A proline in a loop, with a tyrosine from another loop nearby, gave this site on bacterial diadenosine tetraphosphate hydrolase a small nonpolar patch among charged side chains and backbone groups. A 68-residue minibinder was modified against it step by step. Every structure and binding effect here was computed, and none was measured.

Target sequence: MSSEKKQEEKQEKKRDPNNPCLFCKDPRGVSLERELAYSARDSYAVSPGHTLVIPRRHVASFFDLTPEEIEACMDLINEERKRLDEEFKPDGYNIGVNVGPAAGQSIFHVHIHVIPRYKGDVENPQGGVRHVIPKHAYYTRK

Starting binder: METVEVTVLHAPFEKDGEEKVRVLIMGRNKLLFLPAKEAERMSDDEIIARVRAKFPFPDVEFVVRRRR

Folding the sequences together gives this model.
């Protein structure tokens, strides 16, 4: 097996410089870095402190992450939560992943949203992530 | 030119021994804290001036919204 083939196999574990993917080629706002994942402040933040947790491997579906990649992402989410608590003093968080175009995924490289929430930032926050389907987000328990 | 909402959350919280309010710069990764008594008296234009003094946001118009 040639050394060129081994180098190509190693490159699959890192960002591909020929890949036009923003999270591979030129990530911005990088905050924490780990072997299998990194975090970054979102360039299109919906609220102060909006953070992305991103596996380094170019993979489109959250469900194709390895167990090690999932663990690395969860560790970064927890570490970023601590930093966000200190810097932004939020009152809560929404955490989510858009998987596939029907769910609104527009960059086909996994990115986990960590969105700080502040009491009063919207009028009716009940339902949380249910607001992805706005008509059915609100509910009243009886 | 982009319009950015600046949301003043009037519910106070304690920070560094003083009551503060949060001023959220929506769509950005920035906020600022203001003394609650000061923020209570500030006009929208004064809020915007404070945001511009702290953060360089070129080509942005701000609209202030106030919430409890």
């Amino acid at each position: 097996m040639s050394s060129e083939k081994k180098q190509e196999e190693k490159q699959e574990k890192k960002r591909d410089p020929n890949n036009p993917c923003l999270f591979c080629k030129d990530p911005r706002g990088v905050s924490l870095e780990r072997e299998l994942a990194y975090s970054a402040r979102d360039s299109y933040a919906v609220s102060p402190g909006h953070t992305l947790v991103i596996p380094r491997r170019h993979v489109a579906s959250f469900f194709d992450l390895t167990p090690e990649e999932i663990e690395a992402c969860m560790d970064l989410i927890n570490e970023e939560r601590k930093r966000l608590d200190e810097e932004f003093k939020p009152d809560g968080y929404n955490i989510g992943v858009n998987v596939g175009p029907a769910a609104g995924q527009s960059i086909f490289h996994v990115h986990i949203h960590v969105i700080p929430r502040y009491k009063g930032d919207v009028e009716n926050p009940q339902g949380g992530v249910r607001h992805v389907i706005p008509k059915h987000a609100y509910y009243t328990r009886k | 030119m982009e319009t950015v909402e600046v949301t003043v959350l009037h519910a106070p919280f304690e920070k560094d021994g003083e009551e503060k309010v949060r001023v959220l710069i929506m769509g950005r990764n920035k906020l600022l804290f203001l003394p609650a008594k000061e923020a209570e008296r500030m006009s929208d234009d004064e809020i915007i001036a404070r945001v511009r003094a702290k953060f360089p946001f070129p080509d942005v118009e701000f609209v202030v919204r106030r919430r409890r």

The first step combined Arg22→Trp and Asn29→Gln in the binder. Arg22 had formed a salt bridge with target Asp91, hydrogen-bonded to the Lys89 backbone and leaned on Tyr118. Asn29 had hydrogen-bonded to the backbone of target Asp42, Gly49 and His50. The predicted binding outlook was negative, with no reliable placement on the target. Tryptophan cannot form a salt bridge, and glutamine may have overreached the loop.

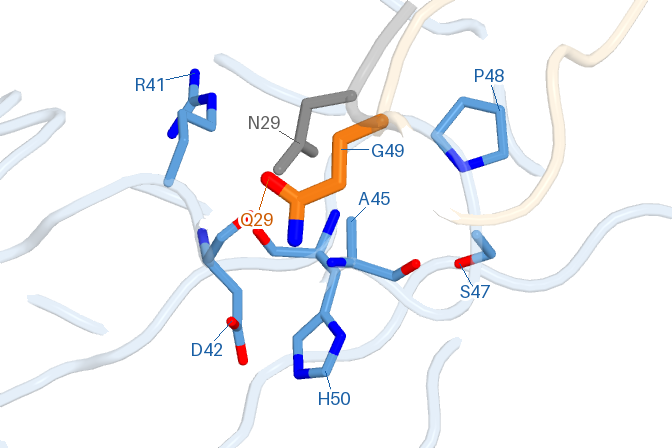
Asn29→Gln overlaid on the earlier pose near target Asp42, Gly49 and His50, with the old side chain gray, the new one orange and target residues blue. In every panel, a dashed line is a polar contact in that particular model; the discussion ignores those that don't recur across predictions.

Lys30→Arg changed a residue that only grazed target Pro48. As far as predicted binding went, it was neutral and was not kept. Arginine grazed the same proline and preserved the charge.

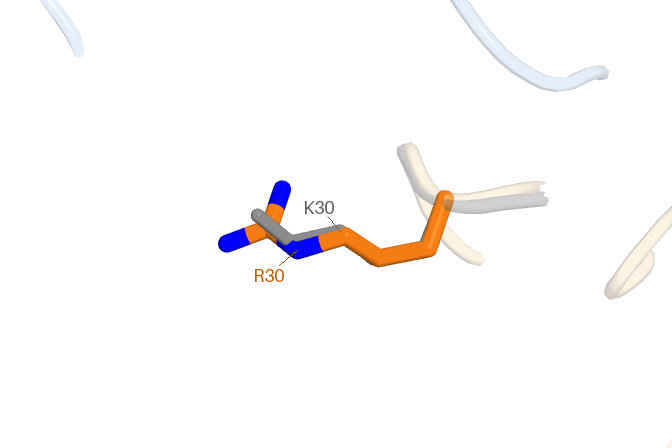
Lys30→Arg, with no target residue close enough to draw.

Leu24→Tyr changed a strand residue resting on target Pro48 and Tyr118. According to the prediction, it bound worse than the best design so far. No dependable pose emerged, suggesting too little room for a large ring.

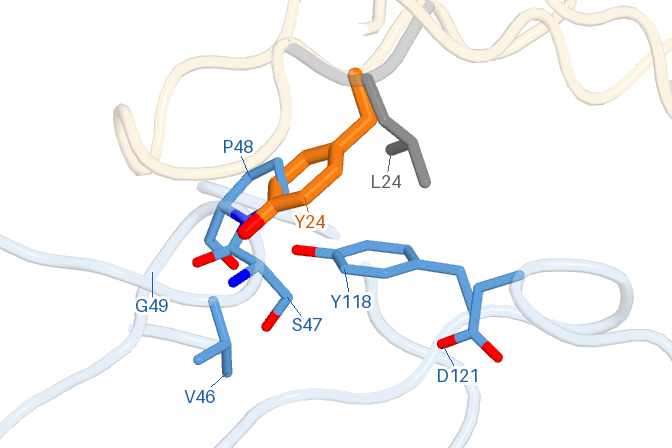
Leu24→Tyr overlaid on the earlier pose near target Pro48 and Tyr118.

Phe13→Tyr, Gly27→His and Lys30→Gln came together. Phe13 had lain against target Lys89, Gly27 had a backbone hydrogen bond with Ala45, and Lys30 brushed Pro48. The computed outlook was negative, and the binding mode uncertain. A side chain at 27 may have crowded the loop, though this was not isolated.

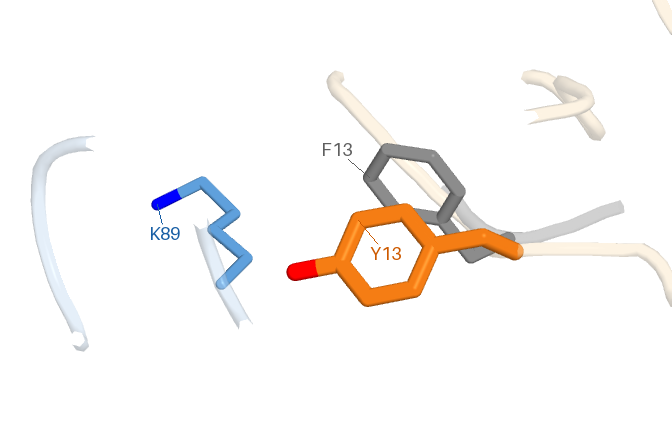
Phe13→Tyr beside target Lys89.

Arg67→Ser shortened a side chain lying along target Gly120, Asp121 and Val122. For predicted binding this was beneficial, and it became the best design so far. Serine touched only Gly120, while binder Arg65 gained a hydrogen bond to that glycine's backbone and Leu31 lost contact with target Tyr118. Less bulk perhaps let the strand settle against the loop.

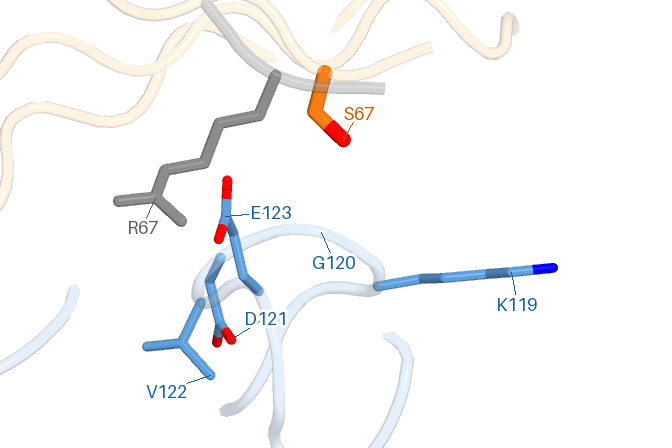
Arg67→Ser beside target Gly120, Asp121 and Val122.

Next came Thr7→Ile, Ala11→Ser and Lys15→His. Thr7 had skimmed target Gly120, and the others had no consistent contact. The variant was predicted to bind better, and all three were carried forward. Ile7 rested on target Asp121, Ser11 brushed Lys119, and His15 brushed Lys89. Added contact, or less positive charge near Lys89, could have helped.

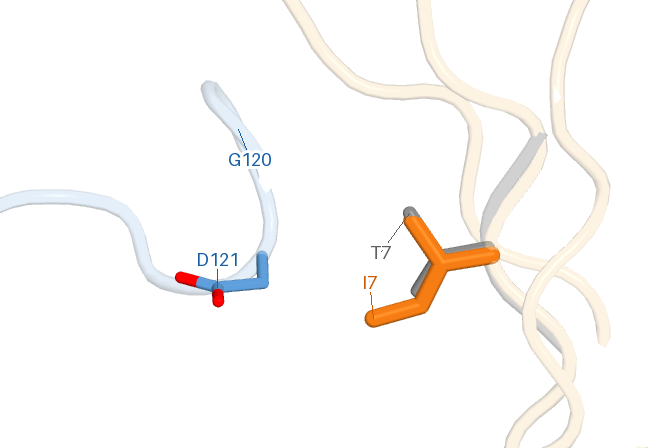
Thr7→Ile near target Gly120 and Asp121.

Leu24→Tyr returned alongside Leu31→Gln. Both leucines had touched target Pro48, with Leu24 also meeting Tyr118 and Leu31 meeting Phe88. The predicted outlook was strongly negative, without a trustworthy pose. A polar amide on this nonpolar patch probably compounded the tyrosine's bulk.

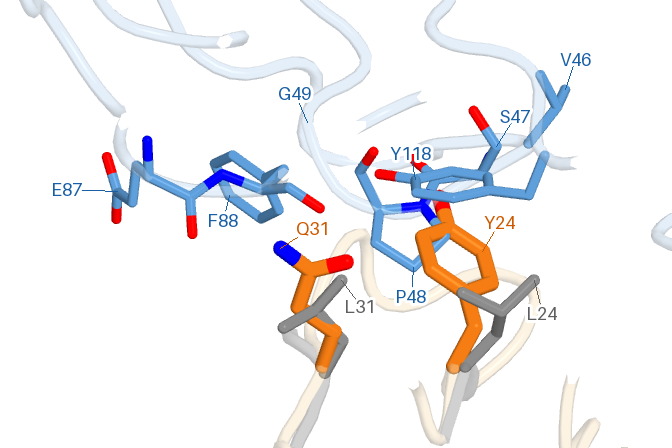
Leu24→Tyr and Leu31→Gln overlaid on the earlier pose near target Pro48, Phe88 and Tyr118.

Gly27→Tyr and Asn29→Tyr altered the binder loop, where Gly27 skimmed target Ala45 and Val46 and Asn29 made its backbone hydrogen bonds. In binding terms, the pair was computed to be very detrimental. No clear pose was found; the rings likely could neither fit nor replace the amide's bonds.

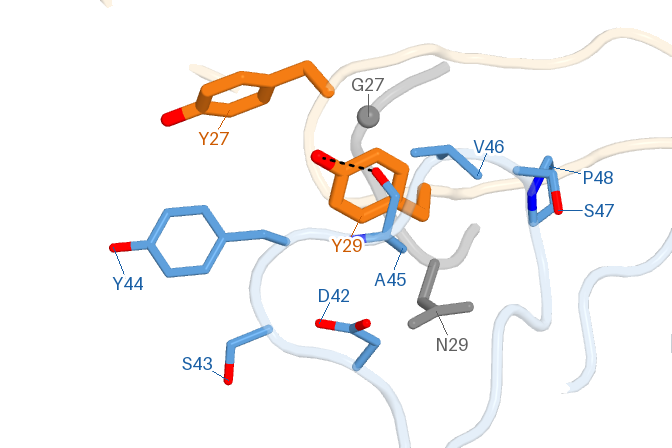
Gly27→Tyr and Asn29→Tyr near target Asp42, Ala45 and Val46.

Leu24→Val and Ile25→Leu changed a residue on target Pro48 and Tyr118 and a neighbor that only grazed Pro48. The prediction had this variant binding worse. Those contacts survived, binder Met26 reached target Asp121, and binder Arg28 gained a backbone hydrogen bond with Ala45, so the contacts did not explain the decline.

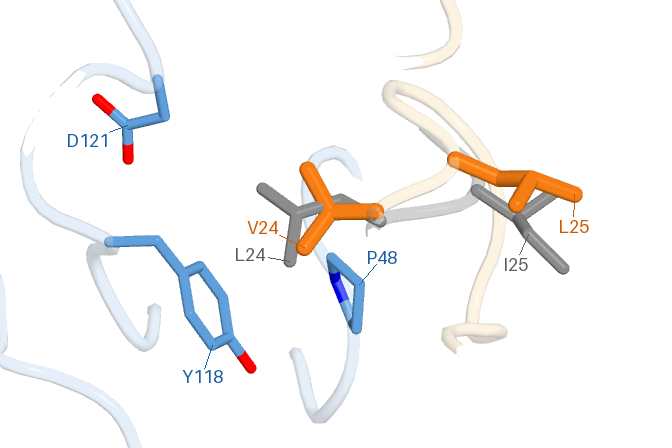
Leu24→Val and Ile25→Leu near target Pro48, Tyr118 and Asp121.

Leu9→Tyr, Arg22→Gln and Leu24→Ile changed residues that all touched target Tyr118, with Arg22 also holding Lys89 and Asp91, and Leu24 touching Pro48. The modelled outlook was strongly negative, and the placement unreliable. Losing the charge opposite Asp91 was one plausible cause.

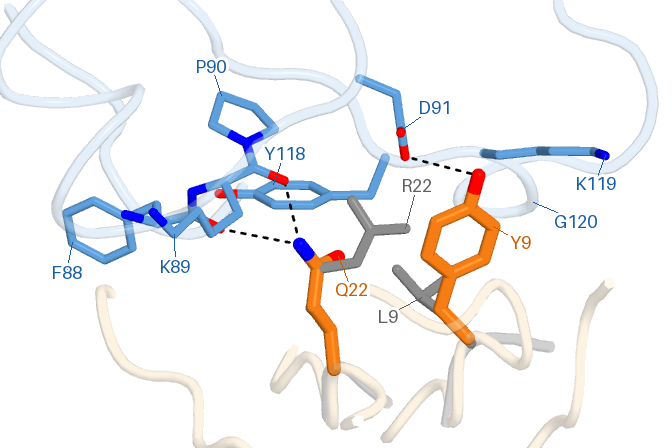
Leu9→Tyr and Arg22→Gln near target Lys89, Asp91 and Tyr118.

Ile25→Leu was then paired with Leu31→Asn. Ile25 had brushed target Pro48, while Leu31 sat against Pro48 and Phe88. For predicted binding, this was detrimental. Asn31 kept Phe88 and hydrogen-bonded to the target's Glu87 backbone but left Pro48, and binder Arg22 and Ser67 lost contact with Tyr118 and Gly120, respectively. The new bond apparently did not repay these losses.

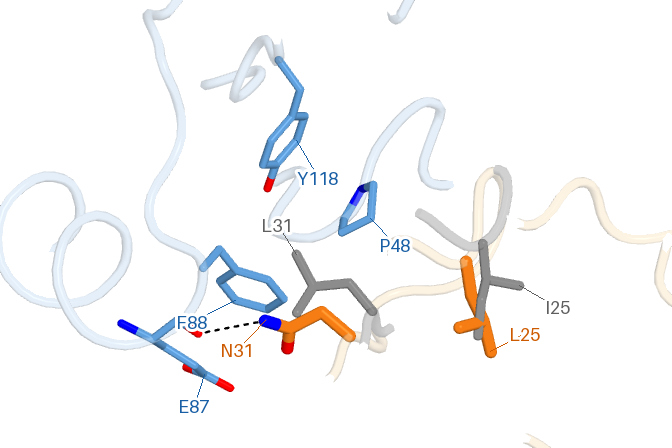
Ile25→Leu and Leu31→Asn near target Pro48, Glu87 and Phe88.

Asn29→Asp, Leu31→Asn and Arg65→Tyr followed. Asn29 had bonded to target Asp42, Gly49 and His50, Leu31 had covered Pro48 and Phe88, and Arg65 had bonded to the Gly120 and Asp121 backbone. The variant was predicted to bind far worse, with no convincing pose. Aspartate lacks asparagine's side-chain hydrogen-bond donor, which may have contributed.

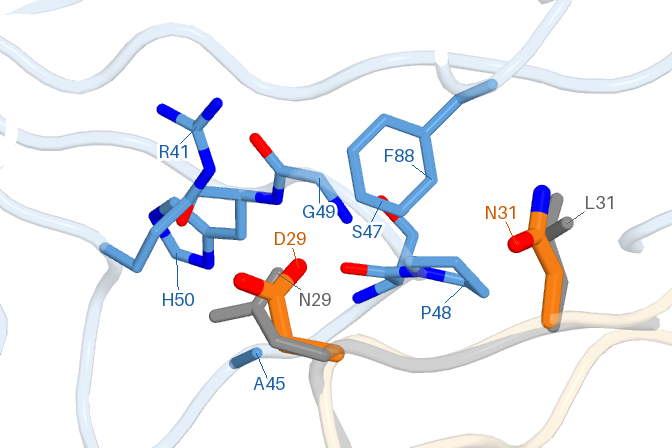
Asn29→Asp and Leu31→Asn overlaid on the earlier pose near target Pro48, Gly49, His50 and Phe88.

Ile25→Val trimmed a residue in marginal contact with target Pro48. The expected binding outlook was negative. Valine made the same faint contact, so isoleucine may have mattered for the binder's own packing.

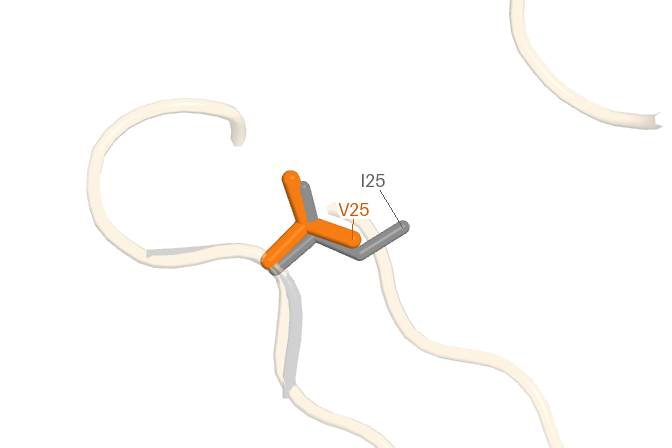
Ile25→Val, with no target residue close enough to draw.

His15→Phe, Leu24→Phe and Met26→Ala were tried together. His15 had grazed target Lys89, Leu24 had met Pro48 and Tyr118, and Met26 had rested on Ser47. As far as computed binding went, the set was very detrimental. The pose was unresolved, consistent with a ring again crowding position 24.

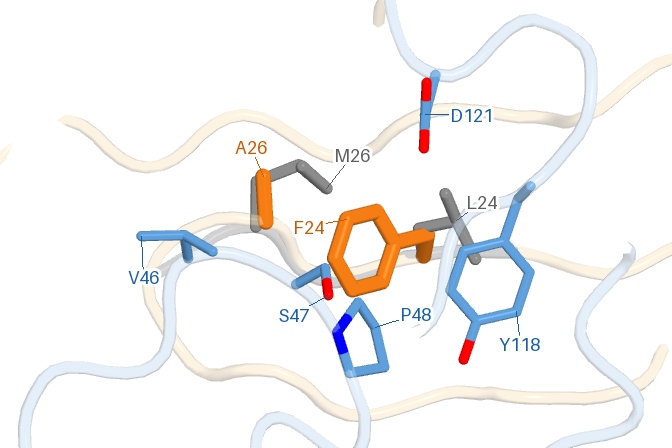
Leu24→Phe and Met26→Ala overlaid on the earlier pose near target Ser47, Pro48 and Tyr118.

Phe13→Val and Arg68→Glu changed a residue against target Lys89 and one without lasting contact. According to the prediction, binding improved, and both were kept. Valine still touched Lys89, Glu68 stayed free, and binder Arg22 lost contact with Tyr118. Lys89 seemed not to need a ring, but the contacts left the gain unexplained.

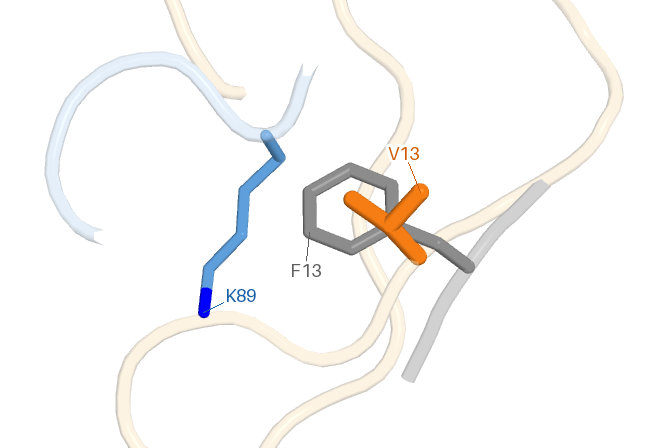
Phe13→Val beside target Lys89.

His10→Leu, Leu24→Ala and Glu40→Arg came next; only Leu24 had steady contacts, with target Pro48 and Tyr118. The predicted outlook was positive, making this the best design so far. Ala24 touched only Pro48. Binder Leu9 reached target Lys119 and Ser67 bonded to its backbone, while Arg65 lost its bond to Asp121. A smaller residue at 24 may have allowed closer seating, though the other replacements could have contributed.

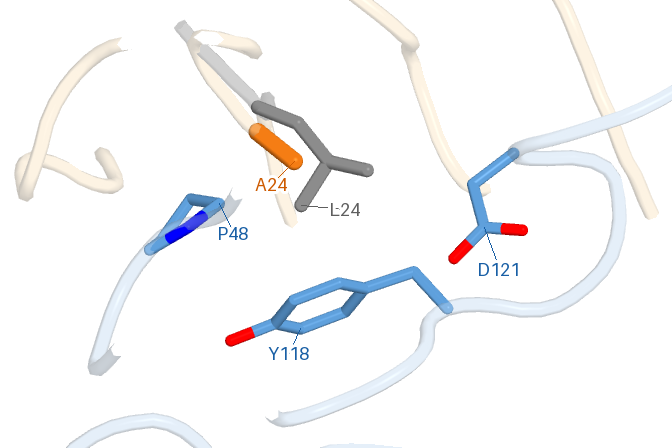
Leu24→Ala near target Pro48, Tyr118 and Asp121.

Leu9→Asn and Leu31→Phe changed leucines then touching target Tyr118 and Lys119, and Pro48, Phe88 and Tyr118, respectively. For modelled binding, the pair was very detrimental. Asn9 only skimmed its partners and Asp91, while Phe31 kept leucine's contacts. Binder Ala24 gained Tyr118, but Asn29 lost packing against Gly49 and Phe33 against Phe88. Lost nonpolar cover at 9 or crowding at 31 could have been responsible.

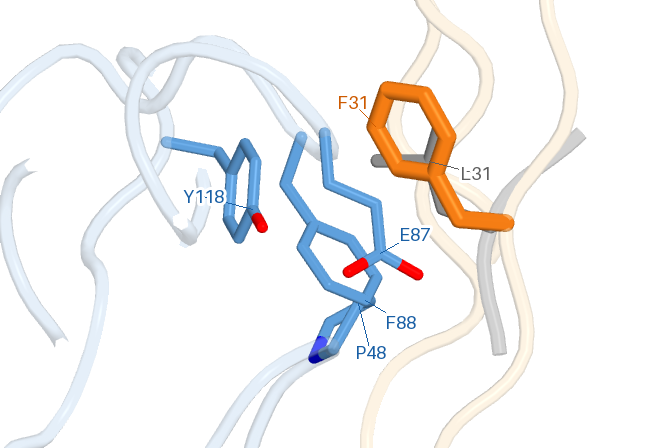
Leu31→Phe among target Pro48, Phe88 and Tyr118.

Glu14→Leu and Phe33→Val involved a residue whose backbone hydrogen-bonded to target Lys89 and a ring against Phe88 and Lys89. The variant was predicted to bind worse. Leu14 only brushed Lys89, Val33 had no stable contact, and binder Leu9 lost target Lys119. Valine was probably too short, and glutamate's charge may also have suited the lysine.

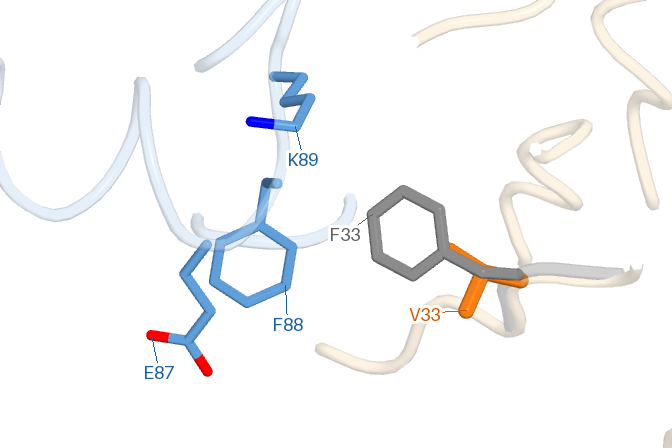
Phe33→Val near target Phe88 and Lys89.

Asn29→Gly and Lys54→Ala removed the amide bonded to target Asp42, Gly49 and His50, and a helix lysine with no steady contact. The computed outlook was negative. Gly29 had only a backbone hydrogen bond with Gly49, and Ala54 remained uninvolved, pointing to the missing amide as the likely cause.

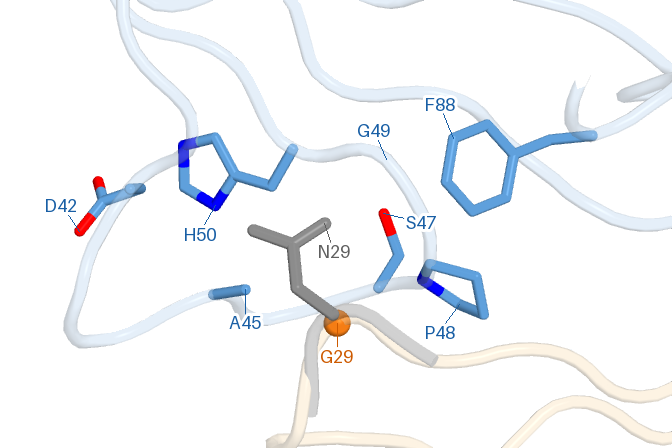
Asn29→Gly near target Asp42, Gly49 and His50.

The best design overall was the one that added His10→Leu, Leu24→Ala and Glu40→Arg to the earlier Thr7→Ile, Ala11→Ser, Phe13→Val, Lys15→His, Arg67→Ser and Arg68→Glu. It was predicted to bind far better than the start, with a confidently modelled interface.

Final binder: METVEVIVLLSPVEHDGEEKVRVAIMGRNKLLFLPAKEARRMSDDEIIARVRAKFPFPDVEFVVRRSE

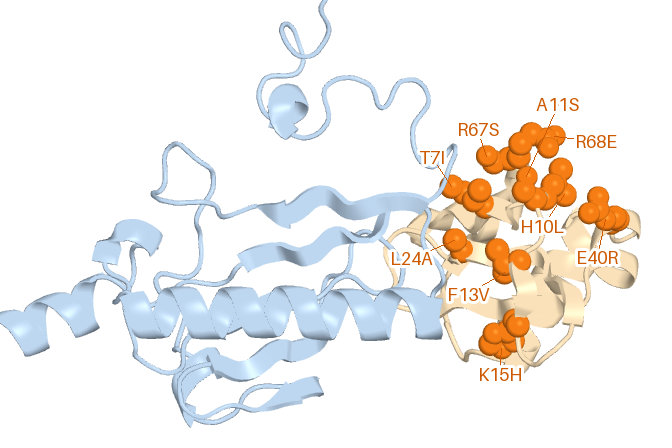
The final complex, with the target pale blue, the binder pale orange and side chains that differ from the start as orange spheres.

The predictions favored keeping the binder's polar anchors: Asn29 for the target backbone at Asp42, Gly49 and His50, and Arg22 for Asp91 and the Lys89 backbone. Around target Pro48, Phe88 and Tyr118, they favored leucines at binder positions 9 and 31, phenylalanine at 33 and alanine at 24, with Gly27 in the adjoining loop. Most of these preferences were inferred from combined replacements. Single replacements supported a small serine at 67, beside the target's Lys119–Asp121 loop, and isoleucine at 25. What the predictions suggested avoiding was a ring at 24 or 27, a polar side chain at 9 or 31, and any replacement that gave up the amide at 29 or the charge at 22.